# Recognition of a YqcC-like domain by a nanobody

The target, a YqcC-like domain-containing protein from Armatimonadota, posed a mixed chemical problem. Its helices presented aromatic and aliphatic side chains, while the adjoining loops offered prolines, basic residues and exposed backbone. A binder had to cover the nonpolar surface while compensating the polar groups for the water they lost. Every structure and binding effect described here was computed, not measured.

Target sequence: MNKSEQLRQAFENIVNEMKTCGAWDAPAPAPEAYENMGAFGMKTMALEQWLKYVFVPAVQECVDGKRPWPPTSSVGAHAIREFDGANDRAELVSRLCEFDHLFRG

Starting nanobody: EVQLQASGGGFVQPGGSLRLSCAASGYTLSIYDVGWFRQAPGKEREFVSAIFTVVGTATYYADSVKGRFTISRDNSKNTVYLQMNSLRAEDTATYYCAPVDLLRSDPGRVDEDYWGQGTQVTVSS

Computed backbone of the complex, before any changes:
């Protein structure tokens, strides 16, 4: 499987796990939450909101060839800290870490 | 090779305003995720602000500039702007723009070869 196929599959695995674990039920952030949102949205929204409404659309554009892939990813590393102790998020954290590992360190 | 070119710097009195522009040169015209950085003499380069092209736009500001600086994008011109208001002497620096990584906690990790020429902002006390 080439890198493009690996990235697409890892992204699909993240979306599927978000649906399984309930993170996909995250409500849309208020419009003002996008003003000064911080890395991973951490200043203004929950990580599940940032994943569904920022990360997923942006990565979908990368998968579709409409947006350049960023050179690195540490979404999994952030999720480890943010979801520490949340057992219902453990599989999601794993999928995010697998996604991170496809990028340069 | 695409470089982002910062322009619009100048000399201004404290309390004044300037608008900086960041535009792409070269064949690839889309500016998706762009950050502003600054470096004063003898200091490390520091993050100022970023804009991400998601659900319209999303922004991020360093605490030292929040409420005074506004980052924006004109999609028709493929240009990102930094509106700097209420300028202070400590804002004096060379300002640079560069691509940033939406998927990282630290947007300041930019390849040294990406830093084009900056634009000088001097705030006279």
């Amino acid at each position: 499987m080439n890198k493009s196929e690996q990235l697409r599959q890892a992204f699909e695995n993240i979306v599927n796990e978000m649906k399984t674990c309930g993170a996909w039920d995250a409500p849309a952030p208020a419009p003002e939450a996008y003003e000064n949102m911080g890395a991973f949205g951490m200043k203004t929204m929950a990580l599940e909101q940032w994943l569904k409404y920022v990360f997923v659309p942006a990565v979908q554009e990368c998968v579709d060839g409409k947006r350049p892939w960023p050179p690195t990813s540490s979404v999994g590393a952030h999720a480890i800290r943010e979801f520490d102790g949340a057992n219902d998020r453990a599989e999601l954290v794993s999928r995010l870490c697998e996604f991170d590992h496809l990028f340069r360190g | 090779e695409v470089q982002l070119q910062a322009s619009g710097g100048g000399f201004v009195q404290p309390g004044g305003s300037l608008r900086l522009s960041c535009a792409a040169s070269g064949y690839t015209l889309s500016i998706y995720d762009v950050g502003w950085f600054r470096q004063a003499p003898g200091k490390e380069r520091e993050f100022v602000s970023a804009i991400f092209t998601v659900v319209g736009t999303a922004t991020y500001y360093a605490d030292s500039v929040k409420g005074r600086f506004t980052i924006s994008r004109d999609n028709s011109k493929n240009t990102v702007y930094l509106q700097m208001n209420s300028l202070r002497a400590e804002d004096t620096a060379t300002y640079y723009c560069a691509p940033v990584d939406l998927l990282r906690s630290d947007p300041g990790r930019v390849d040294e070869d990406y830093w084009g020429q900056g634009t000088q902002v001097t705030v006279s006390s």

Numbering is sequential along each chain and follows no antibody scheme. Residues belong to the nanobody unless assigned to the target.

In the starting model, CDR1 lay against target K66 to P68, with D33 forming a salt bridge to target R67. CDR2 and the adjacent framework followed target Y34 to A39, and D63 paired with target K43. CDR3 reached the helices and the target loop from P70 to S74.

## Step 1: Y32T+T57Y+T59V+S105Q

Y32 hydrogen-bonded to the backbone of target K66 and lay against target R67 and P68. T57 grazed target Y34, T59 bonded to the nearby target backbone, and S105 touched target F40. The variant underperformed the starting design in silico. T32 had no stable contact, and V59 gained target E35 but kept only some hydrogen bonds. Either loss could have contributed.

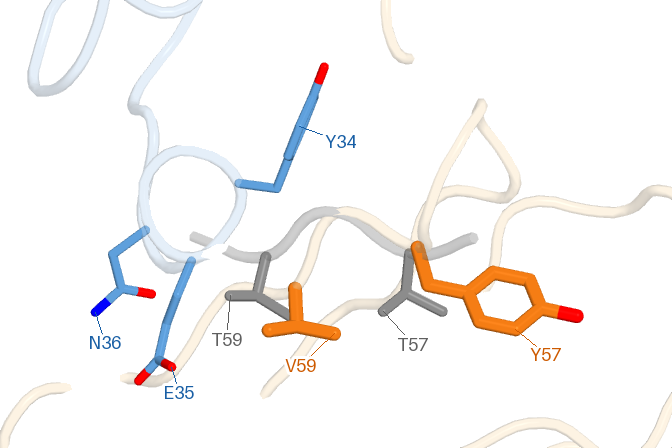
T59V and T57Y near target Y34, E35 and N36, with old side chains gray, new ones orange and target residues blue. Here and below, any dashes link polar atoms that lie close in one sampled model; the description keeps to bonds found in a majority of the models.

## Step 2: T57N+D101A+L102W+L103V

Apart from the peripheral T57, these mutations fell in CDR3. D101 hydrogen-bonded to target T72, L102 touched target W50 and V54, and L103 occupied a pocket lined by target F55, P70, S73, V75 and F99. Predicted affinity was far lower, and no reliable binding pose emerged. Altering adjacent contact residues together probably disrupted the loop's fit.

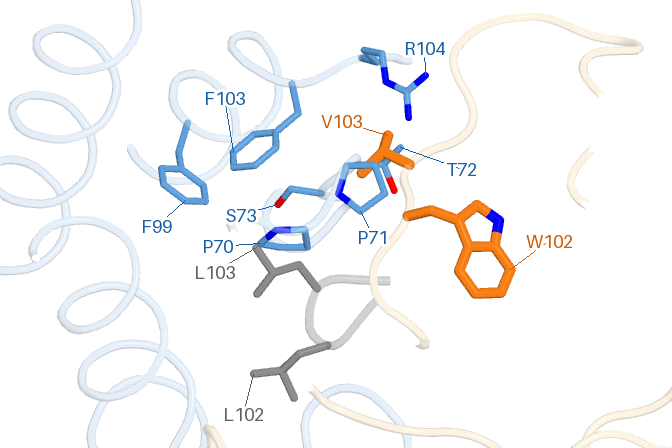
L103V and L102W overlaid on the earlier pose, near target P70 to S73, F99 and F103.

## Step 3: D101N

D101 rested on target P70 and P71 while hydrogen-bonding to target T72, including its backbone. The amide version outperformed the starting design in silico and became the best design so far, carrying D101N forward.

N101 retained target P70 and the bonds to target T72. Elsewhere, P107 gained target A39 and V55 shifted from target Y34 to target P57. Asparagine matches aspartate in size but is neutral and can donate hydrogen bonds, so it was plausibly easier to shelter against this uncharged stretch of loop.

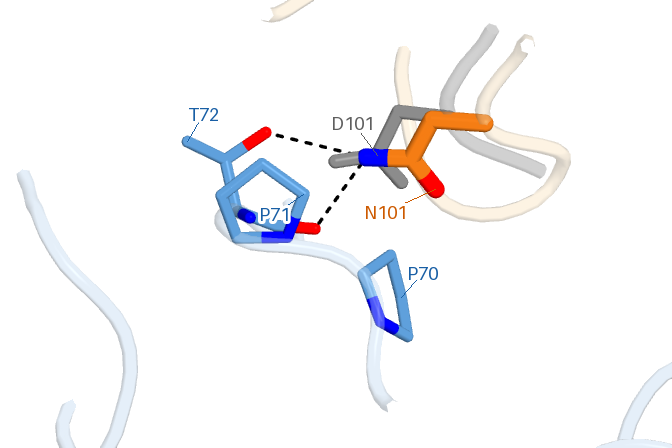
D101N beside target P70, P71 and T72.

## Step 4: L103V

This mutation shortened the leucine that reached target F55, V75 and F99. Predicted affinity fell far below that of the D101N design, and the nanobody could not be placed with confidence. Valine, which branches next to the backbone, probably could not reach deeply enough into the pocket.

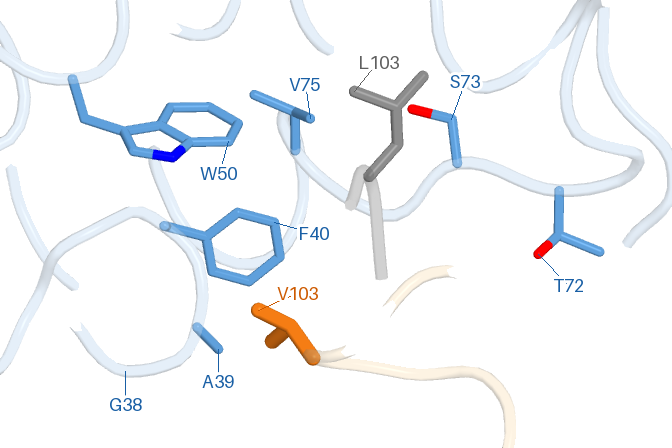
L103V overlaid on the earlier pose, near target F40, W50, S73 and V75.

## Step 5: V55P

Proline replaced V55, a CDR2 residue touching target P57. Predicted affinity was essentially unchanged, and valine stayed. P55 kept the same contact, while Y32 traded target K66 and R67 for target P68, and I31 also engaged that loop. CDR2 apparently tolerated proline's restricted backbone without profiting from it.

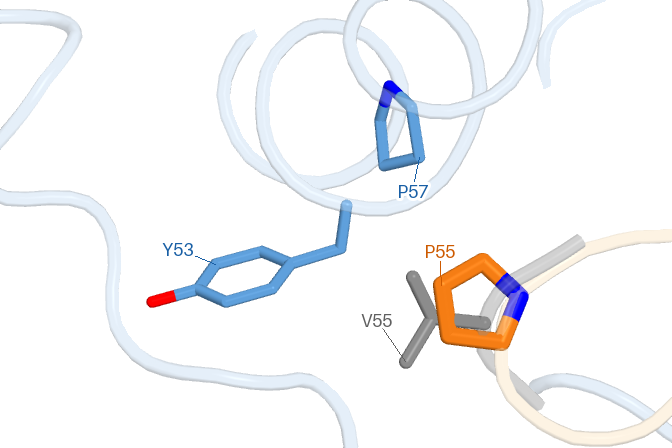
V55P beside target Y53 and P57.

## Step 6: V54I+N101W

The nanobody's V54, in CDR2, touched the target's V54, and N101 bonded to target T72. Enlarging both gave a design that underperformed severely in silico. I54 kept its partner, whereas W101 lay on target P70 and P71 without the hydrogen bonds, and Y32 lost its bond to target K66. Added nonpolar surface seemingly could not replace those polar interactions.

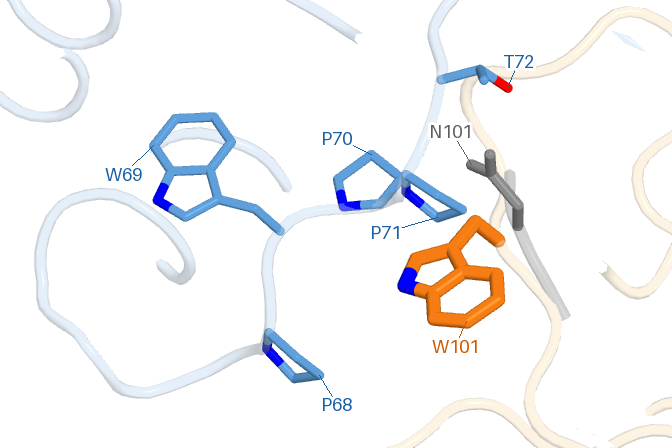
N101W beside target P68 to T72.

## Step 7: T59M

T59 paired backbone to backbone with target Y34 and N36. Methionine performed about equally in silico and was not adopted. M59 paired with target Y34 and M37 and added contact with target E35, while S105 lost a bond to target S74. Main-chain pairing does not require threonine, which may explain the tolerance.

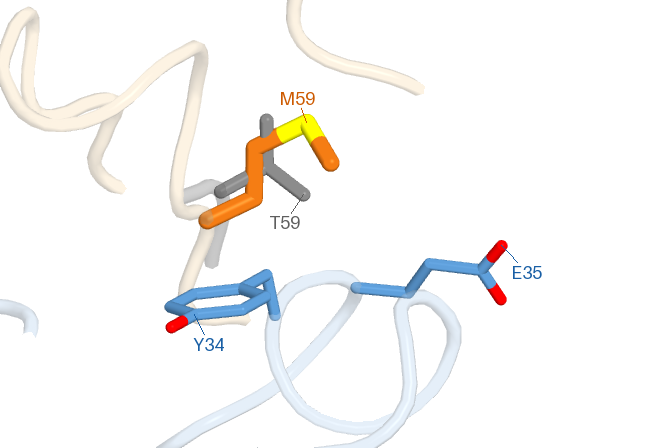
T59M beside target Y34 and E35.

## Step 8: L103N+S105G+P107M+D111I

Within CDR3, L103 sat in the pocket, S105 met target F40 and S74, P107 touched target A39, and D111 touched target P71. Replacing them lowered predicted affinity sharply and left the pose uncertain. Placing a polar amide in a hydrophobic pocket was a likely cost, although this step did not isolate it.

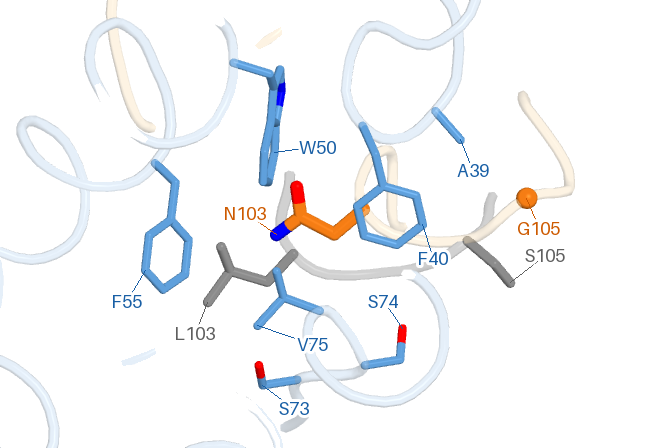
L103N and S105G near target F40, F55, S74 and V75.

## Step 9: N101Q+S105N

N101 bonded to target T72, while S105 touched target F40 and bonded through its backbone to target S74. The variant underperformed by a wide margin in silico, with no dependable complex to inspect. Glutamine's extra methylene may have carried the amide past its partner, but crowding at position 105 was also possible.

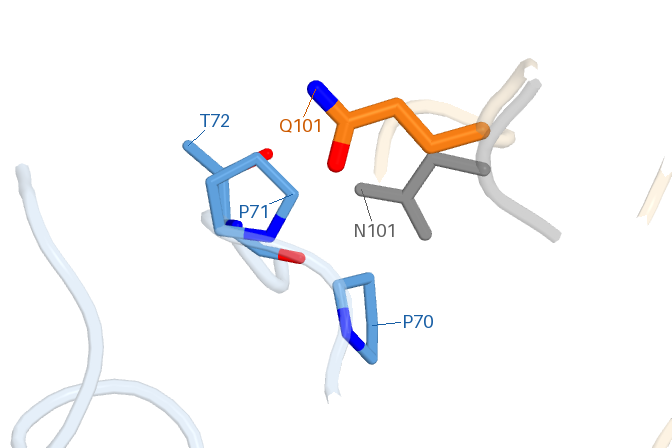
N101Q overlaid on the earlier pose, beside target P70, P71 and T72.

## Step 10: V54A+T59S+N101W+R104G

V54 contacted target V54, T59 and N101 made hydrogen bonds to the target, and R104 only brushed target A39, F40, T72 and S74. Predicted affinity was much lower. Without a trustworthy pose, contacts could not explain the drop, though N101W had also accompanied the large loss in step 6.

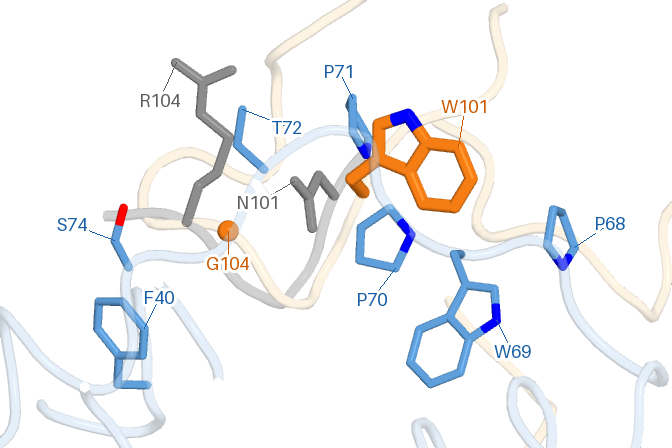
N101W and R104G near target F40, P68 to T72 and S74.

## Step 11: T59Q+S105W

T59 paired with target Y34 and N36, and S105 sat by target F40 and S74. With larger residues at both sites, the design underperformed in silico. Q59 kept only the pairing with target N36. W105 touched target F40 and H78 but lost the backbone bond to target S74, suggesting that bulk came at the expense of main-chain alignment.

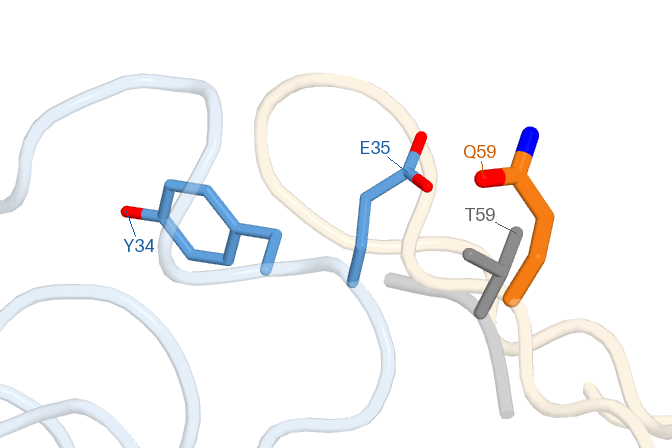
T59Q beside target Y34 and E35.

## Step 12: L103W+D111S

L103 occupied the hydrophobic pocket, and D111 leaned on target P71. The double mutant had far lower predicted affinity. W103 nevertheless kept leucine's partners and also reached target A58, V59, C62, W69 and F103, while S111 lost steady contact. The indole may have overfilled the pocket, or D111 may have mattered. More extensive contact did not guarantee a better design.

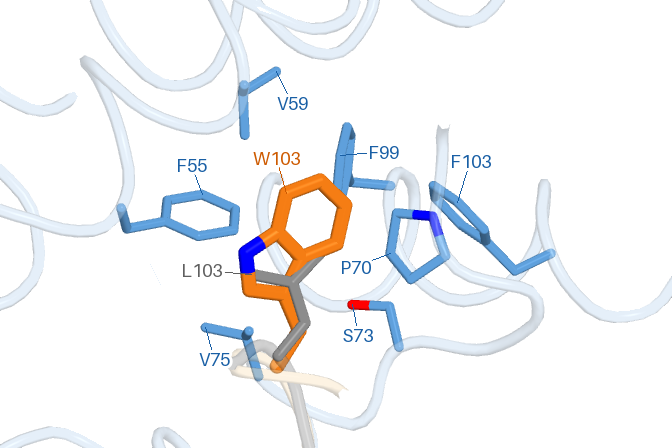
L103W among target F55, V59, P70, V75, F99 and F103.

## Step 13: Y32I+V55I+T57Q+E112D

Y32 engaged target K66 and R67, V55 touched target P57, T57 skimmed target Y34, and E112 had no regular partner. Predicted affinity was lower after these mutations. Neither I32 nor Q57 held a contact, and I55 moved to target Y34. As in step 1, losing the tyrosine was a plausible but unisolated cause.

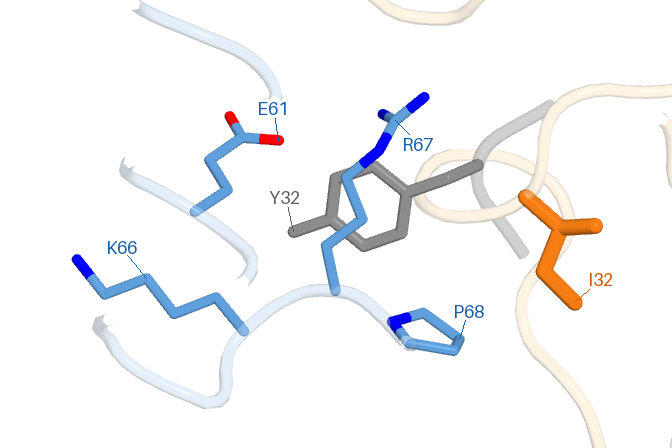
Y32I near target E61, K66, R67 and P68.

## Step 14: R104Y

R104 made only glancing contact with target A39, F40, T72 and S74. Its replacement by tyrosine underperformed heavily in silico. Y104 rested against target S74, and the contacts did not account for so large a loss. Arginine's charge or its influence on the shape of CDR3 may have been important.

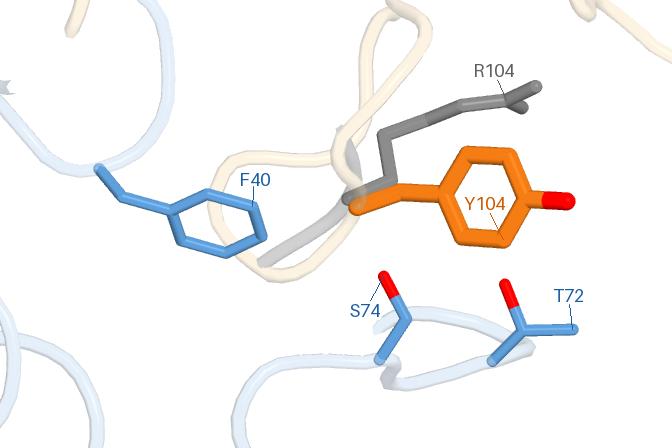
R104Y near target F40, T72 and S74.

## Step 15: A58T+S105T

A58 in CDR2 fitted against target Y34 and M37, and S105 met target F40 and S74. Threonine at both positions lowered predicted affinity. T58 and the T59 backbone lost target Y34, T105 lost the bond to target S74, and L103 no longer reached target F99. The added branches may have nudged both loops out of position.

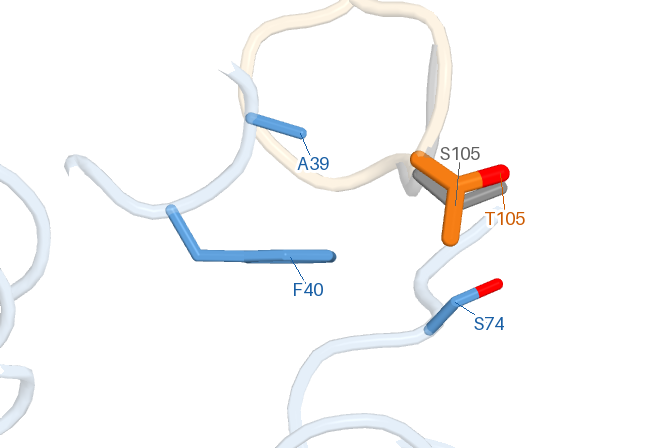
S105T near target A39, F40 and S74.

## Step 16: L103I

Isoleucine replaced the leucine lodged among target F55, V75 and F99. Predicted affinity was far lower, and the model settled on no convincing pose. Because these residues are isomers, the result pointed to shape. Together with L103V, it suggested that branching beside the backbone suited this pocket poorly.

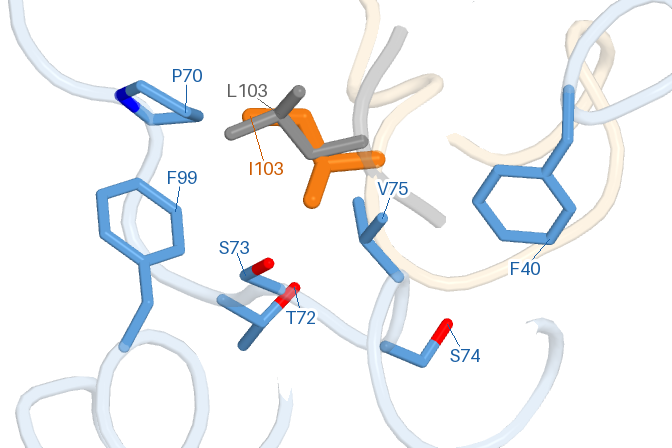
L103I overlaid on the earlier pose, near target P70, S73, V75 and F99.

## Step 17: T59N+N101I

T59 paired with the backbone of target Y34 and N36, and N101 bonded to target T72. This variant underperformed greatly in silico and could not be positioned reliably. Isoleucine's side chain cannot form hydrogen bonds, a likely handicap at position 101, although T59N may have shared responsibility.

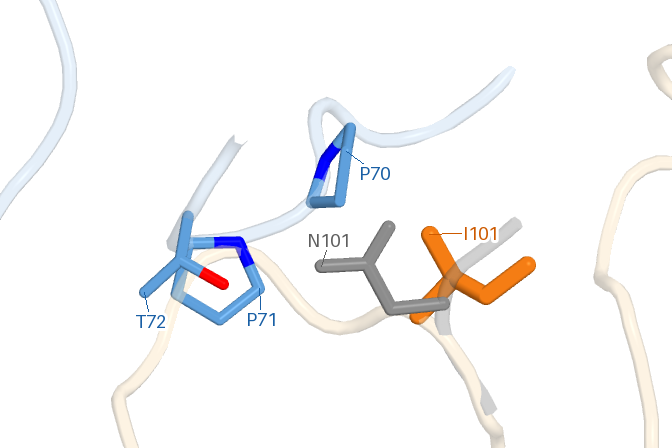
N101I overlaid on the earlier pose, beside target P70, P71 and T72.

## Step 18: V55P+L103F+R109L+V110S

V55 touched target P57 and L103 sat in the pocket, whereas R109 and V110 in CDR3 had no lasting target contact. The combination outperformed the D101N design in silico, and all four mutations passed into the best design so far.

The nanobody's F103 kept leucine's contacts, reached target V59 and the target's own F103, and added a backbone hydrogen bond to target S74. P55 still touched target P57, while L109 and S110 remained unengaged. A phenyl ring plausibly filled the pocket better than leucine without tryptophan's bulk. V55P alone had been neutral, but the contribution of L103F was not isolated.

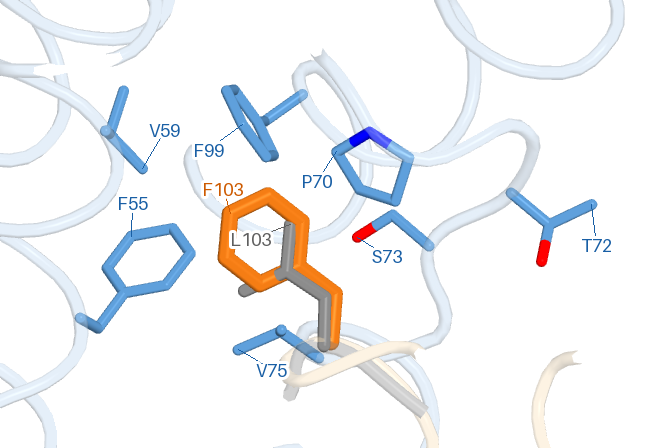
L103F among target F55, V59, P70, V75 and F99.

## Step 19: T59M+E112L

T59 now paired with the backbone of target Y34, N36 and M37, and its hydroxyl also bonded to the backbone of target N36. E112 in CDR3 had no stable partner. Predicted affinity was higher, and both mutations were kept.

M59 gave up the hydroxyl bond but preserved the backbone pairing and lay against target E35. L112 made no steady contact. Since T59M alone had been neutral in step 7, the gain could have come from E112L or from methionine acting in a changed background. The contacts did not distinguish these possibilities.

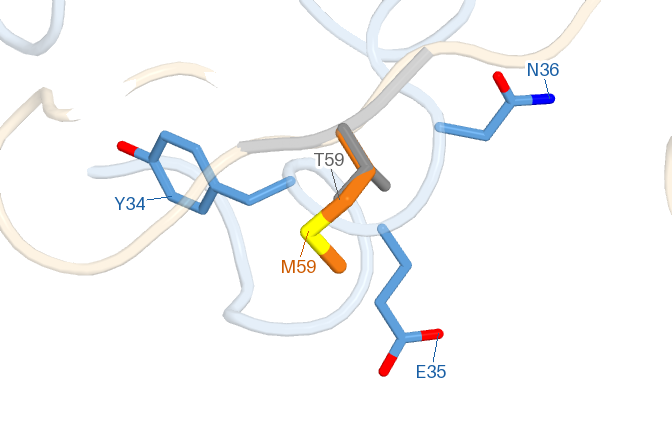
T59M beside target Y34, E35 and N36.

## The resulting design

The best design overall carried V55P+T59M+D101N+L103F+R109L+V110S+E112L. It far outperformed the starting nanobody in silico, and its interface was predicted with confidence.

Final sequence: EVQLQASGGGFVQPGGSLRLSCAASGYTLSIYDVGWFRQAPGKEREFVSAIFTVPGTAMYYADSVKGRFTISRDNSKNTVYLQMNSLRAEDTATYYCAPVNLFRSDPGLSDLDYWGQGTQVTVSS

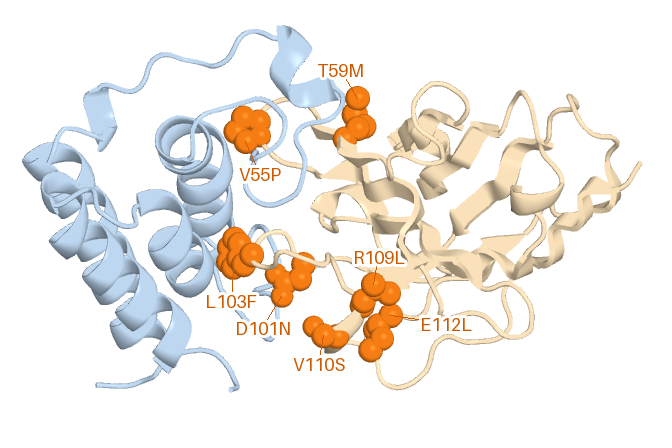
The final complex, with the target pale blue, the nanobody pale orange and side chains that differ from the start as orange spheres.

## What this target wants from a binder

The predictions favored a closely fitted CDR3. At position 103, the pocket around target F55, V75 and F99 accepted leucine, and phenylalanine featured in the best design. Valine and isoleucine were strongly disfavored, as were combinations containing asparagine or tryptophan there. At position 101, a short, neutral amide bonded to target T72 was preferred to aspartate, and every variant with a longer or nonpolar residue fared poorly. Arginine was favored over tyrosine at 104 despite its sparse contacts.

Around this core, the favored designs kept Y32 against the loop bearing target P68, small side chains at 58 and 105, and D111 by target P71, although that evidence came from combined mutations. Position 59 supplied backbone pairing with either threonine or methionine. The hydrophobic contacts of V54 and L102 persisted, as did the untested salt bridges of D33 and D63. Overall, the predictions favored filling the pocket while preserving the hydrogen bonds around it, and disfavored bulk or branching that displaced them.